Scientist: The target is a SUKH-4 family immunity protein from Streptomyces, possibly a single domain of it: MEGASPAPLPGPPLLGTKTAAGPALLTDATTTTAAALPQLFSTARVLRTPPESLPPGLTDVTARRVLTDIGLPTMQEKGIRLEPDYDKFLSELPWTQGLQPPAETGPFFQIGLWSGAELVIDGPTGHILRMPRSTDESGLDGYLVATNLDRFLAMVTWWITGRRILNTIENRDEEHLFRQHIEDAVWIIDNAGSRAQIWTYALYND

The starting binder is an antibody Fv: VH: EVQLAESGGGLVQPGGSLRLSCAASGFTLKKYAMHWVRQVTGNGLEWVSTINRDGYTYYSDSVKGRFTVSRENAKNALFLQINGLRAGDTAVYYCARSTGNPPSDFALWGRGTLVTVSS VL: DIQMTQSPSSLSASLGDRVTITCRASQTVDDSVNWYQQKPGKAPKLLIYGAAFLQIGVPSRFSGSGSGTDFTLTISSLQPEDFATYYCQQYRPRSPSTFGQGTRLEIK

Where do they meet?

Colleague: Mostly along a helical stretch of the target from R172 to Y201, with loop residues such as D141 and L144 nearby. Binder residues carry a VH or VL label, target residues carry none, and numbering is sequential along each chain. Every structure and binding effect here is a model's prediction, with nothing measured. Each trial is compared with the baseline, the best design so far.

Scientist: What happens with VH P102S, in CDR-H3, and VL D30G, in CDR-L1?

Colleague: A large predicted loss. VH P102 has no consistent contact and VL D30 only grazes W187, yet the model cannot place the variant reliably. Both mutations add backbone freedom, which may unsettle the loops.

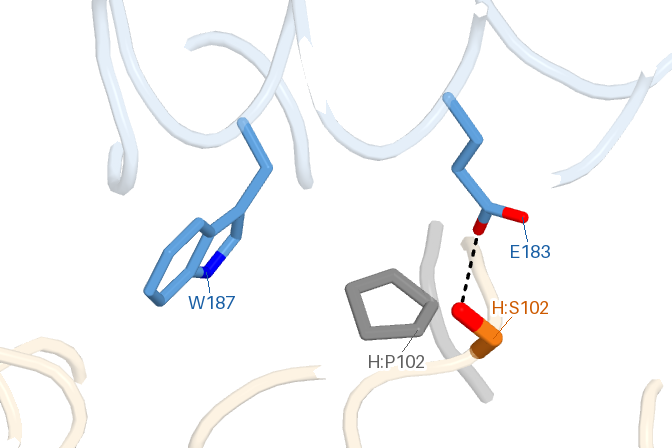
VH P102S near E183 and W187, with the old side chain gray, the new one orange and target residues blue. Each close-up shows one of several predicted models, with close polar atoms joined by dashes; the discussion ignores those that don't recur across predictions.

Scientist: And VH T99P with VH P103N, both in CDR-H3?

Colleague: The modelled interaction gets stronger, and both enter the baseline. VH T99 rests against D141, whereas the proline lies against R195. VH P103 has no lasting contact, but the asparagine hydrogen-bonds to the side chain and backbone of S194. That polar link may help, as may the relocated proline, though their effects cannot be separated.

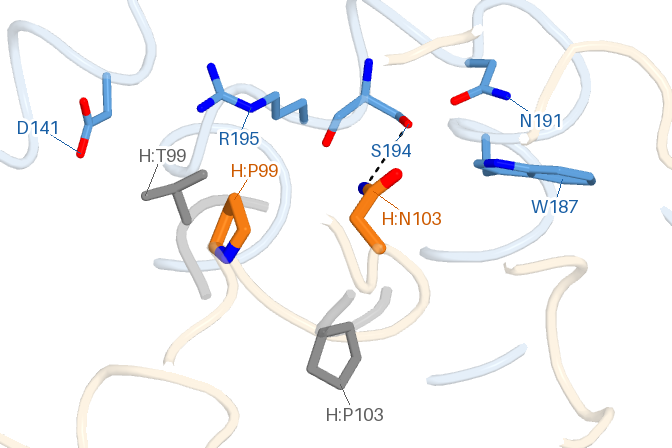
VH T99P and VH P103N with D141, S194 and R195.

Scientist: What about VH Y56R, in CDR-H2?

Colleague: Predicted affinity is much lower. The tyrosine hydrogen-bonds to D173 and leans on H176; with arginine, no dependable binding mode emerges. A positive charge might seem to suit D173, but R172 is close, and the ring against H176 is gone.

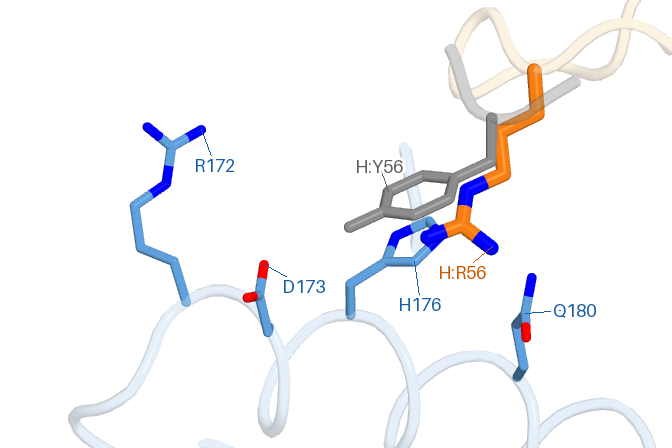
VH Y56R beside R172, D173 and H176.

Scientist: How does VL F53D fare, in CDR-L2?

Colleague: It is far less likely to bind, by the model. The phenylalanine nestles among H127, L144, T147 and A192, and the aspartate variant has no trustworthy placement. Covering this largely nonpolar patch with a small charged group probably sacrifices both packing and hydration.

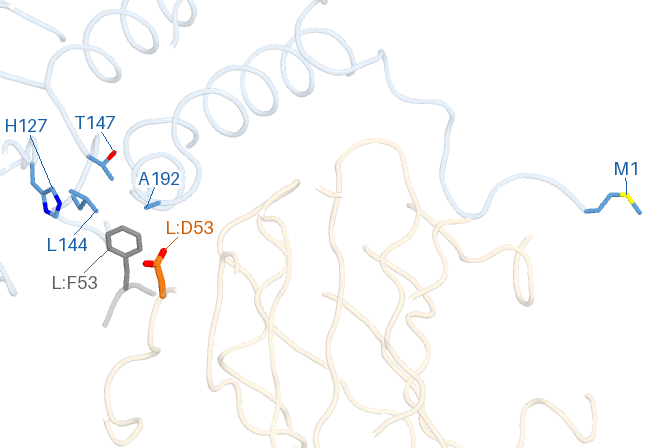
VL F53D among H127, L144, T147 and A192.

Scientist: And VL P93H, in CDR-L3?

Colleague: Predicted affinity is essentially unchanged, so the baseline stands. Histidine keeps the proline's contact with W187 and also reaches D184. The position seems to have room for a larger residue, but added contact alone need not help.

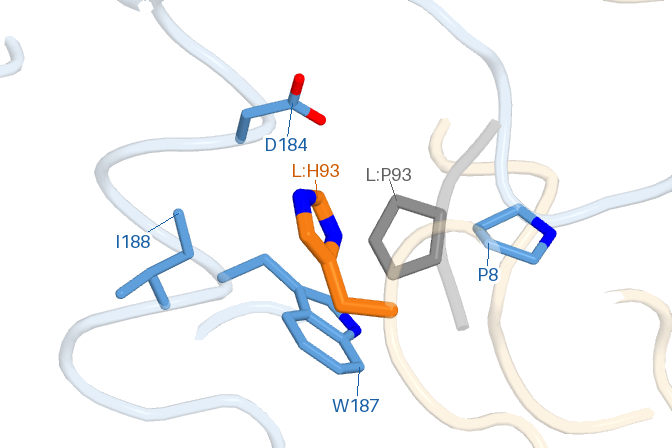
VL P93H next to D184 and W187.

Scientist: What do VH N103H and VL Q55R, in CDR-L2, do together?

Colleague: They are expected to reduce affinity. The histidine keeps the hydrogen bonds to S194 and adds one to the R195 backbone. VL Q55 hydrogen-bonds to R195, but arginine pairs with D141 instead, and the Fv shifts. Placing a positive charge near R195 may cost more than the new contacts return.

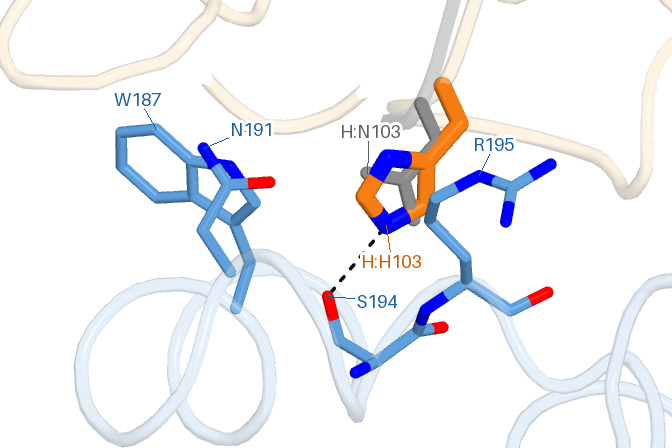
VH N103H with S194 and R195.

Scientist: Take VH Y56I with VH D105E, in CDR-H3.

Colleague: The modelled interaction gets much weaker, with no convincing arrangement of the complex. Isoleucine cannot make the tyrosine's hydrogen bond to D173. Glutamate keeps the charge of VH D105, but its extra length could misalign the salt bridge to R195. Either could be responsible.

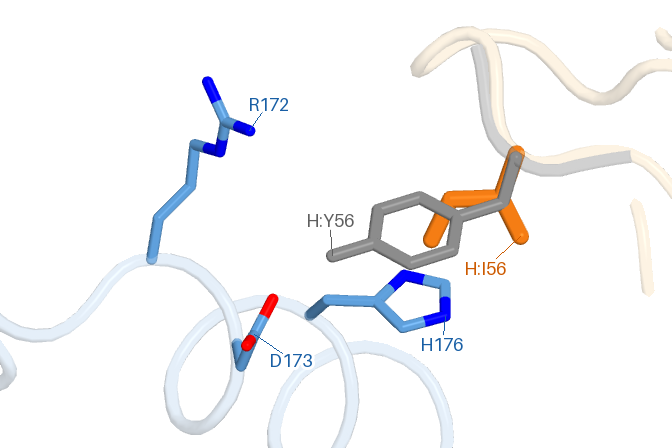
VH Y56I, overlaid on the baseline's pose, near D173 and H176.

Scientist: And VH Y56L with VH N103T?

Colleague: That pair brings a large predicted loss. Leucine still touches H176 but gives up the bond to D173, while the shorter threonine no longer holds S194. The Fv moves, and VH R53 loses its contacts with Y204 and the Y201 backbone. Nonpolar contact at VH 56 apparently cannot offset all this.

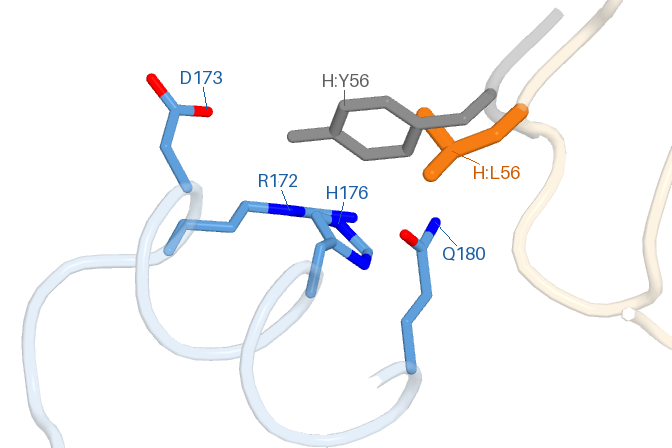
VH Y56L beside D173 and H176.

Scientist: What about VH D54V, in CDR-H2?

Colleague: By the model, binding becomes much less likely. The aspartate hydrogen-bonds to H176 and sits against Y204; with valine, the complex is too uncertain to read. A branched hydrocarbon cannot accept that bond and probably suits the nearby R179 poorly.

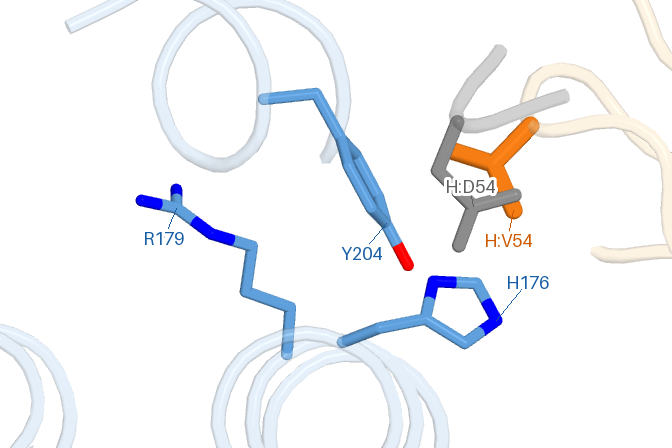
VH D54V among H176, R179 and Y204.

Scientist: How about VH Y58F, in CDR-H2, with VH G100D, in CDR-H3?

Colleague: Predicted affinity falls sharply, and the model finds no reliable fit. Phenylalanine lacks the hydroxyl with which VH Y58 bonds to H176 and Q180. VH G100 only brushes T200, but aspartate adds bulk and charge where the loop may need glycine. Neither mutation can be singled out.

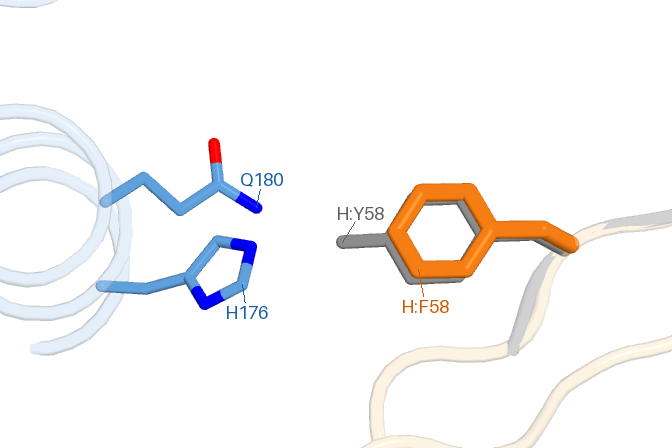
VH Y58F, overlaid on the baseline's pose, with H176 and Q180.

Scientist: What does VH P102S do alongside VL Q55E?

Colleague: The modelled interaction gets weaker. Glutamate turns the hydrogen bond to R195 into a salt bridge. However, VH P102 lies against E183 and W187 in this baseline, and serine only skims W187. The Fv shifts, and VH K31 and VH R53 lose contacts with Y201. Both trials that remove this proline lose ground, though neither isolates it.

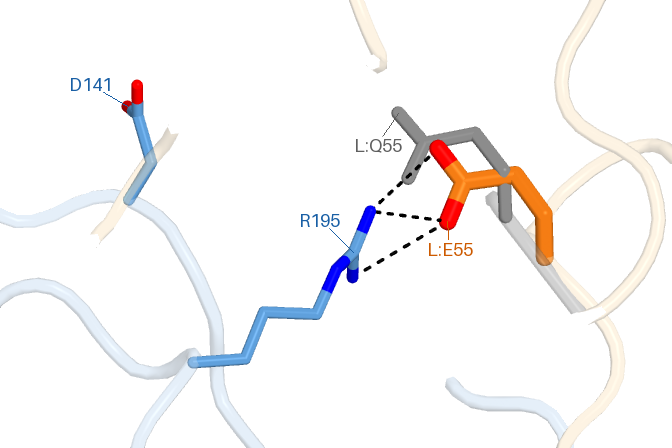
VL Q55E near D141 and R195.

Scientist: And VL S32N, in CDR-L1?

Colleague: It is expected to reduce affinity greatly. Asparagine keeps the serine's hydrogen bond to N191 and adds both a bond and packing with W187, while VH R53 loses touch with Y201. The local contacts do not explain the loss; crowding is one possibility.

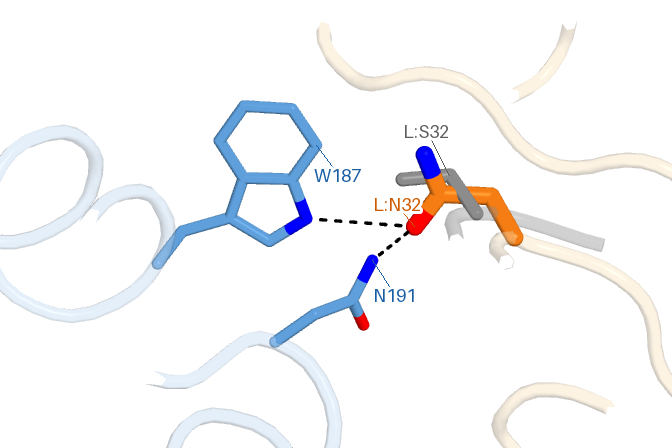
VL S32N with W187 and N191.

Scientist: What about VL D31N, in CDR-L1, with VL P93L?

Colleague: A large predicted gain, and both are carried forward. VL 31 still hydrogen-bonds to N191, now without a negative charge. Leucine extends the proline's contact with W187 to D184 and I188. The Fv shifts, bringing VL Y91 against W187, while VL S32 loses its bond to N191. Histidine at VL 93 misses I188, so fuller nonpolar coverage is a plausible reason, but VL D31N may contribute too.

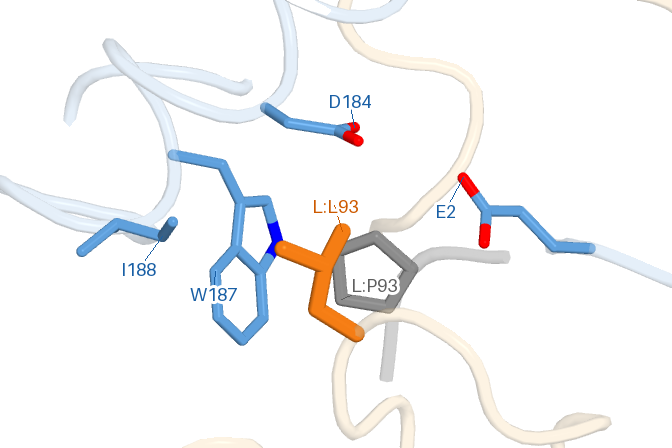
VL P93L against D184, W187 and I188.

Scientist: And VH Y56Q with VL L93W?

Colleague: Predicted affinity is far lower. Glutamine keeps neither of the tyrosine's contacts, with D173 or H176. Tryptophan touches D184 and W187 but misses I188, and the Fv moves. It may be too bulky, but every variant lacking VH Y56 fares badly, so that mutation could suffice.

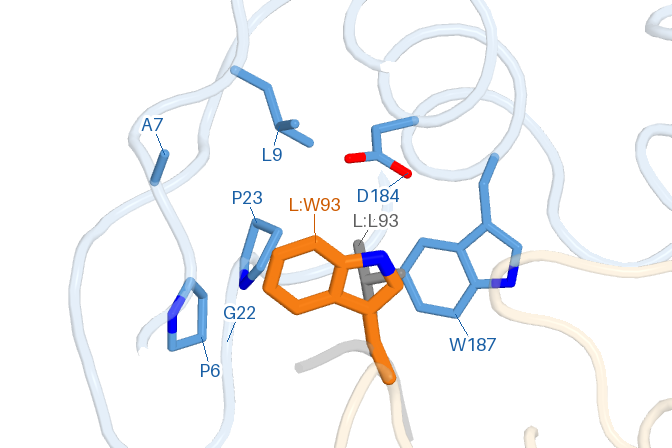
VL L93W near D184 and W187.

Scientist: How does VH F27Y fare, in CDR-H1?

Colleague: It is expected to enhance affinity and joins the baseline. Neither residue contacts the target consistently. Elsewhere, VH Y32 gains a hydrogen bond and packing with D141, and VH S104 settles against R195. The added hydroxyl may act indirectly, by adjusting the neighboring loops.

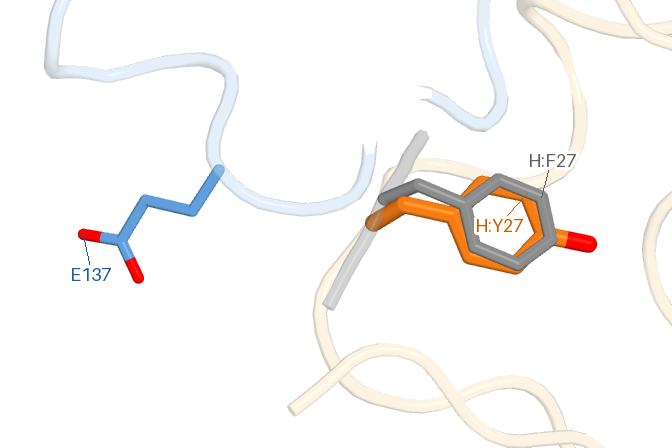
VH F27Y with E137.

Scientist: And VL P96S, in CDR-L3?

Colleague: The modelled interaction weakens greatly. The proline touches A4, near the target's N-terminus, and serine loses that contact. The Fv shifts, breaking the bond from VH Y56 to D173 and the salt bridge from VH R97 to D141. Such distant effects suggest the proline supports the loop's shape and the overall fit.

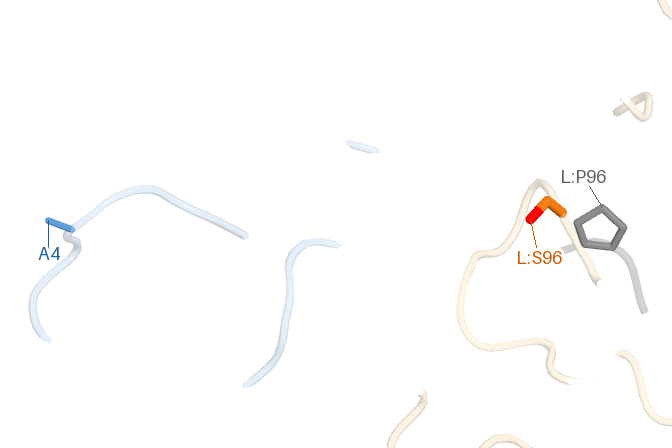
VL P96S beside A4.

Scientist: Which design comes out best overall?

Colleague: The one carrying VH F27Y, VH T99P, VH P103N, VL D31N and VL P93L. Its predicted affinity is much higher than the starting design's, and the model is confident in the interface: VH: EVQLAESGGGLVQPGGSLRLSCAASGYTLKKYAMHWVRQVTGNGLEWVSTINRDGYTYYSDSVKGRFTVSRENAKNALFLQINGLRAGDTAVYYCARSPGNPNSDFALWGRGTLVTVSS VL: DIQMTQSPSSLSASLGDRVTITCRASQTVDNSVNWYQQKPGKAPKLLIYGAAFLQIGVPSRFSGSGSGTDFTLTISSLQPEDFATYYCQQYRLRSPSTFGQGTRLEIK

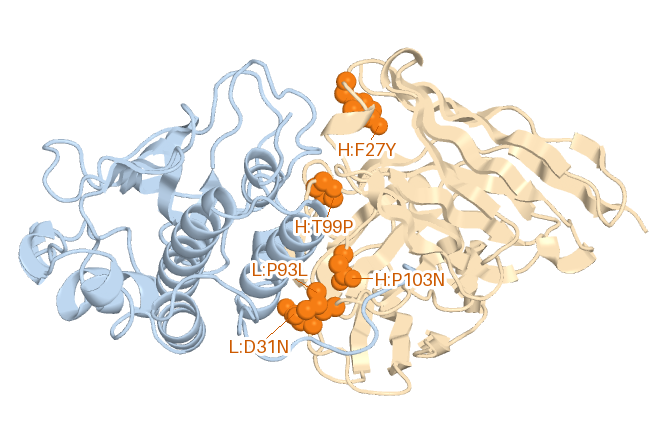
The final complex, with the target pale blue, the binder pale orange and side chains that differ from the start shown as orange spheres.

Scientist: So what does this target want from a binder?

Colleague: The predictions favor nonpolar cover in two places: an aromatic VL F53 on the patch around L144 and A192, and a medium-sized VL L93 over W187 and I188. Near D173, H176 and Q180, they favor precise polar partners, with VH Y56 offering both ring and hydroxyl and VH D54 accepting a hydrogen bond. VH Y58 probably belongs with them.

The modelled interface also pairs charges: VH D105 with R195, VH R97 with D141 and VL R94 with D184. Neutral amides at VL 31 and VL 55 serve N191 and R195. The favored loops carry VH Y27, VH P99 and VH N103, the last now bonding to W187 through its backbone.

The predictions argue against aspartate at VL 53, valine at VH 54, replacing VH Y56, enlarging VL S32 to asparagine, and trading VL P96, or possibly VH P102, for serine. They also show that a new hydrogen bond or salt bridge can accompany a poorer overall fit.